User: The target is the CRISPR-associated endoribonuclease Cas2 from an unclassified Cenarchaeum: MRNRYIVCYDVADPKRLHKTYKKMNGYGDPVQYSVFQCELSDMELLYMQDDLNGILNLQEDRVLIVNTGPSGNDISKHISTIGAPLKSRGDSAIII

The starting binder is a nanobody: QVQLVESGGGLVQAGGSLKVSCAASGRTDEIRAMAWFRQAPGKEREFVSGINGFFPAVYADSVKGRFTISRDNTKNTVSLQMDSLKPEDTAVYYCAARPRGSSGGNDLEEFLYWGQGTQVTVSS

Folding the sequences together gives this model.
């Protein structure tokens, strides 16, 4: 079973910020700067958490992980956006 | 070089409780995340629960609310408290550890260290 997560990070150091961005592209798709949408199994969530733990400075950085439920759930009624829409790339679109 | 040794398995009646533990020895500075997997006869090994020290523990849906993973930072030991046990929980329970590193693993191959397993049998 896979859930959809919204992952937001605030990383103080530019070097760690770049590493975090690269790592997160392995787990999901960017929604906007420092915000990713990920569809993860429980084991993939553990891997992402562990990889981030290896990059972050827990005294200076923070990560918010929001579980939005099973990947098939329609959560669009709880989400609003303003401004330019995000472009779709490849077969995947950013649904949020 | 890391060795993992499970203990605490046994026979218990349905609805009962059991605690399994995993002690890590050797180059324990080489591990970060630890997890429990289980394998029932004739089935594939499945993820049960995992812990990495800083983020909340992760649980498979089938065990949420019944199982609790914990880590003793002073002894490099990970334990799994199993409550409200069901016959379906009968399996060999394996401890696994993920090495420190920069790789972003997505499968079982990222857990390089494995214990020999401990049998848990839940009778009805």

Where do they meet?

Model: Mainly along the target's helix from D42 to N53, which mixes hydrophobic M43, L46 and Y47 with acidic D50 and D51. All three CDR loops of the binder take part, as do its framework residues F37 and F47. Numbering is sequential along each chain, without an antibody scheme. All structures, and all calls of stronger, weaker or unchanged binding, are computed rather than measured.

User: In CDR2, N52 touches target L46 and D50 and hydrogen-bonds to Q49; F55 lies against target Q49, L52, N53 and I65; V58 meets target D42, L45 and L46. Could N52V, F55W and V58I cost the binder some of its grip?

Model: No, the predicted grip tightens, and all three carry forward. V52 loses the hydrogen bond but adds target N53. W55 hydrogen-bonds to N53 and reaches target L56 and V63, while I58 adds Q49. Fuller hydrophobic packing probably helps, though no mutation can be credited alone.

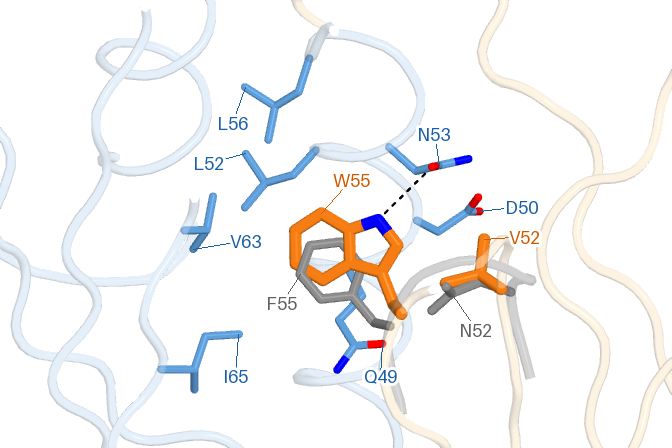
F55W and N52V near target Q49, D50, N53 and V63, with old side chains gray, new ones orange and target residues blue. Dashes in these pictures mark polar contacts in a single prediction; only those that persist from model to model count as bonds in the text.

User: R98 in CDR3 forms salt bridges with target D50 and D51, rests on Y47 and hydrogen-bonds to its backbone. True or false: R98E would boost affinity.

Model: False; predicted affinity falls far below that of the best design so far. No reliable pose emerges. Glutamate probably replaces attraction to the two aspartates with repulsion.

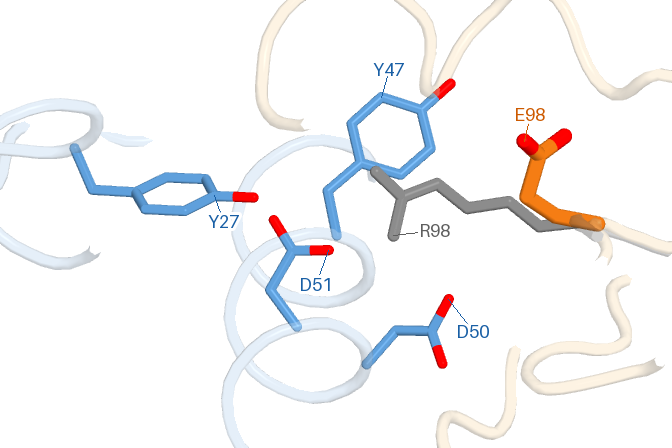
R98E laid onto the earlier pose, beside target Y47, D50 and D51.

User: Should R98K, at that same contact, bind worse than the best design so far?

Model: Yes, it is expected to bind far worse, again without a dependable pose. Positive charge alone seems insufficient: lysine lacks the flat, branched guanidinium group that lets arginine engage several partners at once.

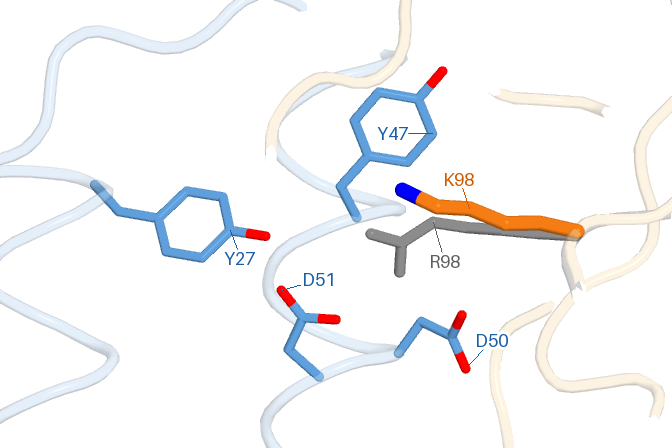
R98K laid onto the earlier pose, beside target Y47, D50 and D51.

User: F111 in CDR3 now sits against target M43, L46 and Y47. Give a verdict on F111L: tighter, looser or the same?

Model: Tighter, by prediction, so L111 is kept. It makes no lasting target contact, and CDR2 both gains and loses contacts, so the interface offers no clear explanation.

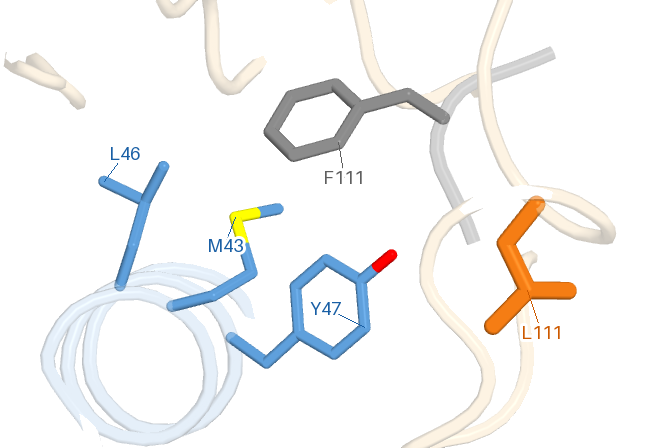
F111L with target M43, L46 and Y47.

User: Take V52L and P56D in CDR2 with R98Y and G104P in CDR3. V52 touches target L46, Q49 and D50, R98 holds the aspartates, and P56 and G104 graze target Q49 and K23 respectively. Does this design hold on as well?

Model: No, its modelled hold is far weaker, and it cannot be placed with confidence. Losing R98 could be enough, though the other mutations may contribute.

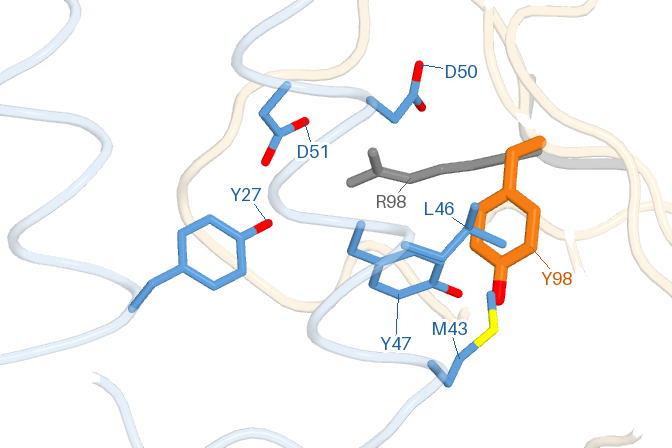
R98Y superimposed on the earlier pose, near target L46, Y47, D50 and D51.

User: A35 in CDR1 and I51 in CDR2 brush target L46, while N106 and L111 in CDR3 have no stable contact. Could A35N, I51P, N106D and L111V loosen the grip?

Model: Yes, the predicted grip loosens greatly, leaving the pose uncertain. Proline at 51 might distort the strand leading into CDR2, but its effect is not isolated.

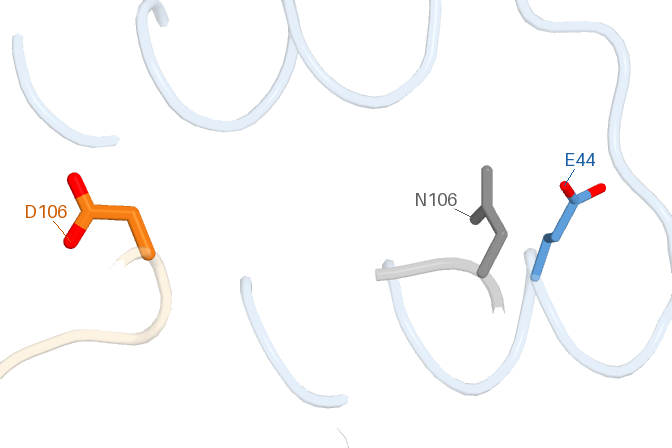
N106D superimposed on the earlier pose, near target E44.

User: In CDR1, R32 forms a salt bridge with target D50, and A33 lies against L46 and D50. Binder I51 skims L46, and R98 holds Y47 and the aspartates. True or false: R32E, A33V, I51M and R98S would raise affinity.

Model: False; computed affinity drops sharply. V33 and M51 keep similar contacts, but E32 only grazes D50 and S98 loses hold of the target. The missing salt bridges, especially those of R98, are the likely cause.

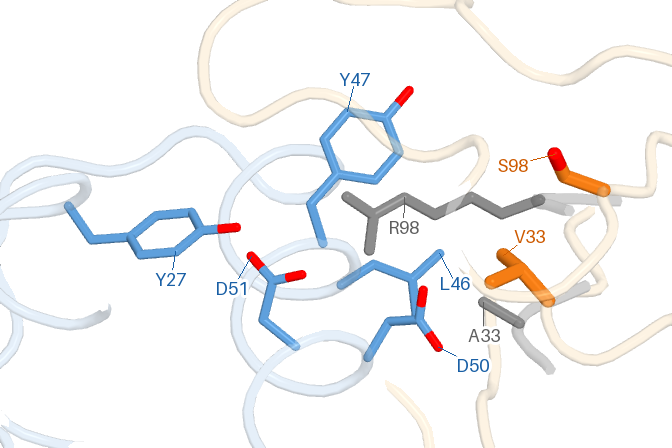
A33V and R98S with target L46, Y47, D50 and D51.

User: Should A33H alone, replacing that methyl group against target L46 and D50, bind worse than the best design so far?

Model: Yes, it is predicted to bind worse, even though histidine adds contact with target Y47 and a hydrogen bond to D50. Burying a polar group here may cost more than the bond repays.

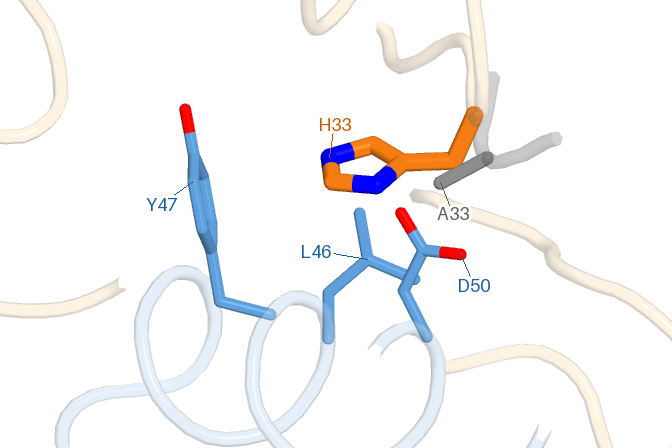
A33H with target L46, Y47 and D50.

User: G50 in CDR2 just reaches target L46. What is the verdict on G50M: tighter, looser or the same?

Model: Much looser in the prediction, with no trustworthy pose. Glycine probably leaves room that a long side chain would take from the target helix or neighbouring binder residues.

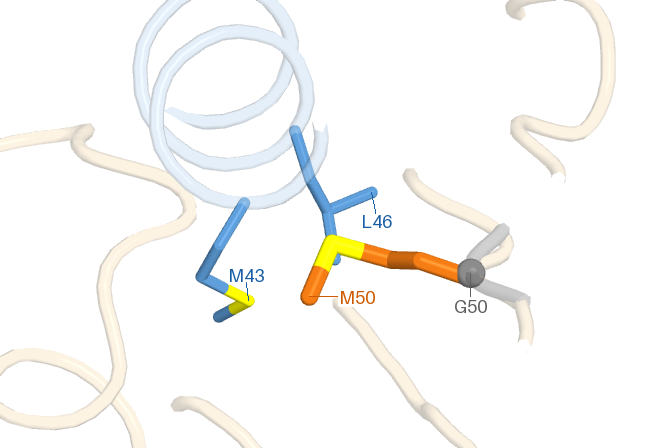
G50M laid onto the earlier pose, near target M43 and L46.

User: Binder R32 pairs with target D50, and F54 in CDR2 touches target L58. A57 in CDR2 and N106 in CDR3 have no regular partner. With R32K, F54G, A57T and N106D, does the binder hold on as well?

Model: Yes, and it is predicted to hold even better, making this the best design so far. K32 only brushes target D50 and N53, and binder G54 has no stable contact. However, V52 and W55 regain target N53, and W55 regains L56. CDR2 may settle more snugly, though the responsible mutation is unclear.

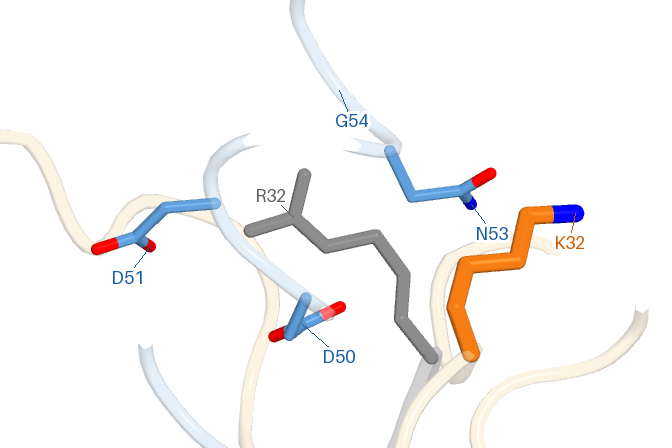
R32K with target D50, D51 and N53.

User: Binder W55 now contacts target Q49, L52, N53, L56, L58, V63 and I65. In CDR3, L112 rests on target Y47, L108 grazes it, and R100 has no steady partner. Could W55F, R100G, L108E and L112D cost some grip?

Model: Yes, the modelled grip loosens. F55 loses target L56, V63, I65 and the hydrogen bond to N53, while E108 and D112 leave Y47. Reduced hydrophobic coverage at either spot could account for it.

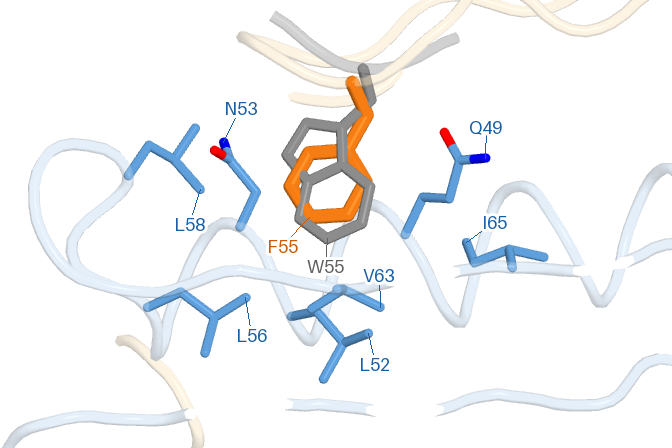
W55F with target Q49, N53, L56, V63 and I65.

User: E110 in CDR3 has no persistent target contact. True or false: E110G would boost affinity.

Model: False; predicted affinity stays about level, and the mutation is not kept. G110 merely skims target Y47, suggesting that this position contributes little.

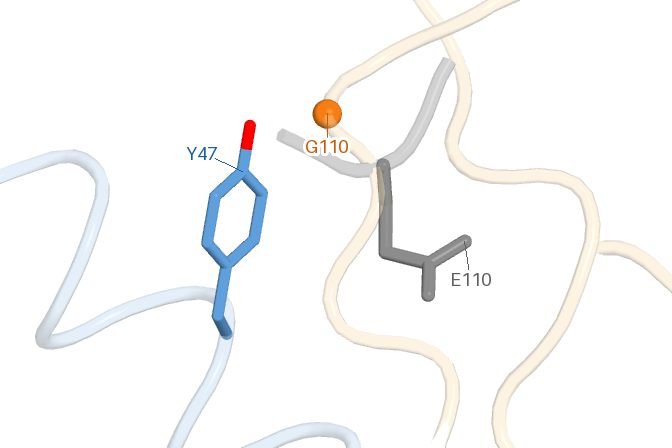
E110G with target Y47.

User: Binder A33 still sits against target L46 and D50. Should A33S bind worse than the best design so far?

Model: Yes, weaker binding is expected. Serine hydrogen-bonds to D50 but gives up alanine's packing. As with histidine, a polar group seems a poor trade for a small nonpolar one here.

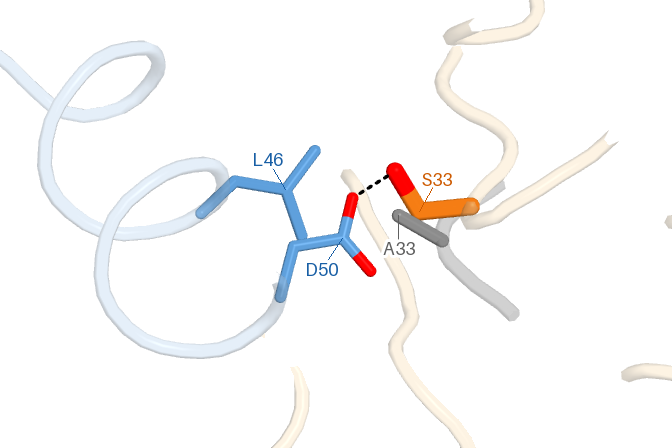
A33S with target L46 and D50.

User: Binder K32 lightly touches target D50 and N53, I58 lies on target D42, L45, L46 and Q49, and G105 in CDR3 has no stable contact. Your verdict on K32T, I58F and G105S: tighter, looser or the same?

Model: Looser, as computed. T32 hydrogen-bonds to D50 and F58 keeps the same partners, but binder F47 loses target M43, and binder P56 loses a backbone hydrogen bond to Q49. The bulkier ring may displace its neighbours, though it is not tested alone.

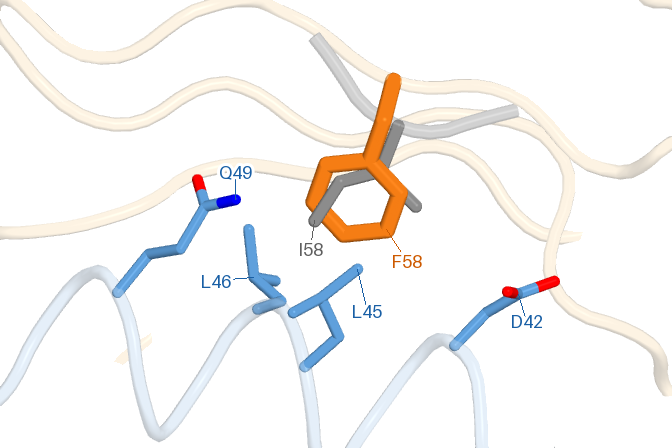
I58F with target D42, L45, L46 and Q49.

User: M34 in CDR1 grazes target L46, binder L108 grazes Y47, and E110 has no regular partner. Does a design with M34V, L108E and E110G hold on as well as before?

Model: Yes, about as well by prediction, so the best design so far stands. V34 still brushes L46, and the other two make no lasting contact. These positions appear peripheral.

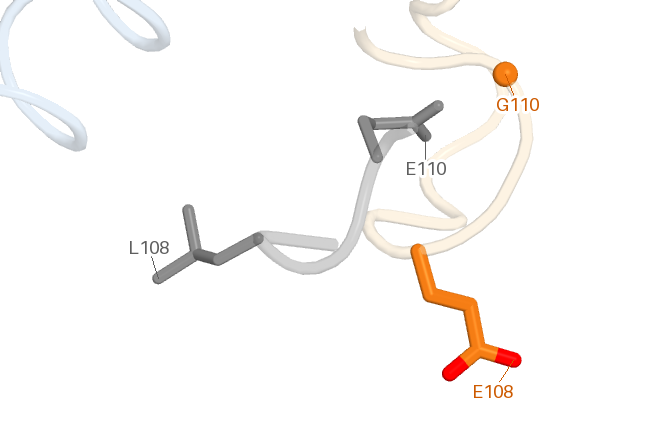
L108E and E110G, with the old binder laid onto the new pose and no target residue close enough to draw.

User: G104 in CDR3 lies just within reach of target K23 and D51. Could G104S weaken the grip?

Model: No, the predicted grip stays much as before, and G104 is retained. Serine only skims K23, probably too lightly to matter.

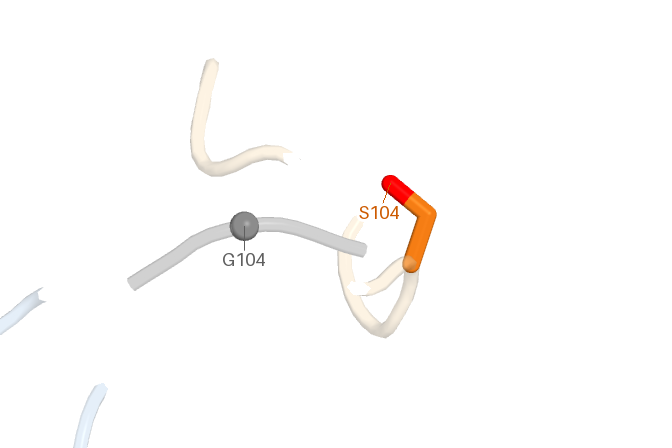
G104S, with the old binder laid onto the new pose and no target residue close enough to draw.

User: Binder G50 brushes target L46, W55 covers the patch around target L52 and V63, P56 bonds through its backbone to Q49, and G105 has no steady partner. True or false: G50S, W55Y, P56Y and G105Y would raise affinity.

Model: False; computed affinity falls steeply, and no convincing pose is found. Crowding at 50 and disturbed packing at 55 and 56 are plausible causes, but they cannot be separated.

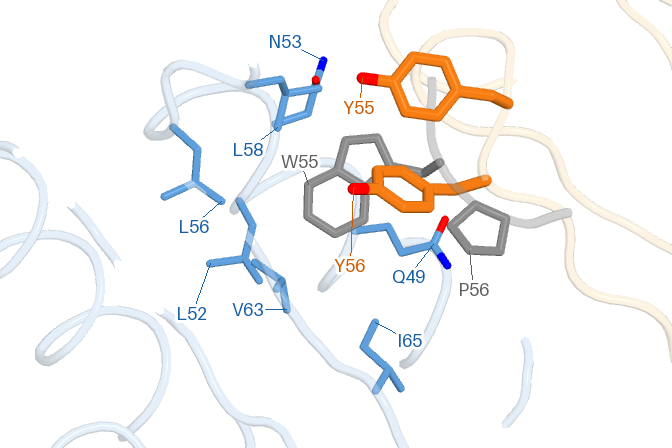
W55Y and P56Y laid onto the earlier pose, near target Q49, L52, N53 and V63.

User: Which design is best overall?

Model: The one carrying R32K, N52V, F54G, F55W, A57T, V58I, N106D and F111L. It is predicted to bind far better than the start, with a confidently modelled interface.

Its sequence is: QVQLVESGGGLVQAGGSLKVSCAASGRTDEIKAMAWFRQAPGKEREFVSGIVGGWPTIYADSVKGRFTISRDNTKNTVSLQMDSLKPEDTAVYYCAARPRGSSGGDDLEELLYWGQGTQVTVSS

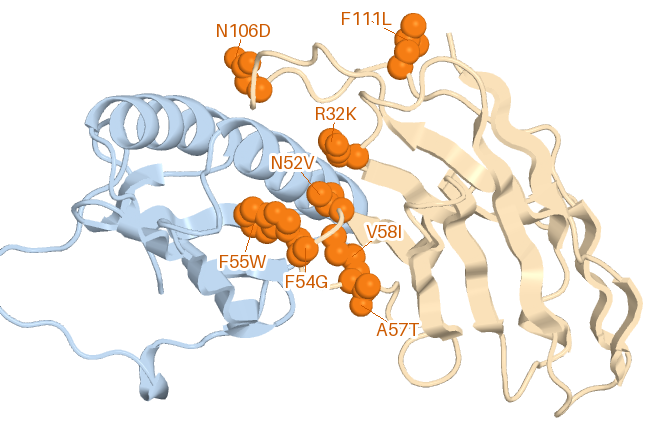
The whole final complex, with the target pale blue, the binder pale orange and side chains that differ from the start as orange spheres.

User: What does this target want from a binder?

Model: The predictions favor arginine at binder position 98, engaging target Y47, D50 and D51; even lysine is no substitute. In CDR2 they favor a hydrophobic set, introduced together: V52 and I58 along the helix, and W55 reaching toward target V63 and I65 while hydrogen-bonding to N53. Small residues suit the spots beside target L46, with alanine at 33 and glycine at 50, and leucine is preferred to phenylalanine at 111. Binder F37 and F47 cover target M43, L112 covers Y47, and the P56 backbone bonds to Q49.

The predictions argue against replacing R98, putting polar groups at 33 or adding bulk at 50, and less certainly against a smaller ring at 55 or an aromatic at 58. Binder positions 34, 104, 108 and 110 tolerate some change. An added hydrogen bond to target D50 does not by itself mean better predicted binding.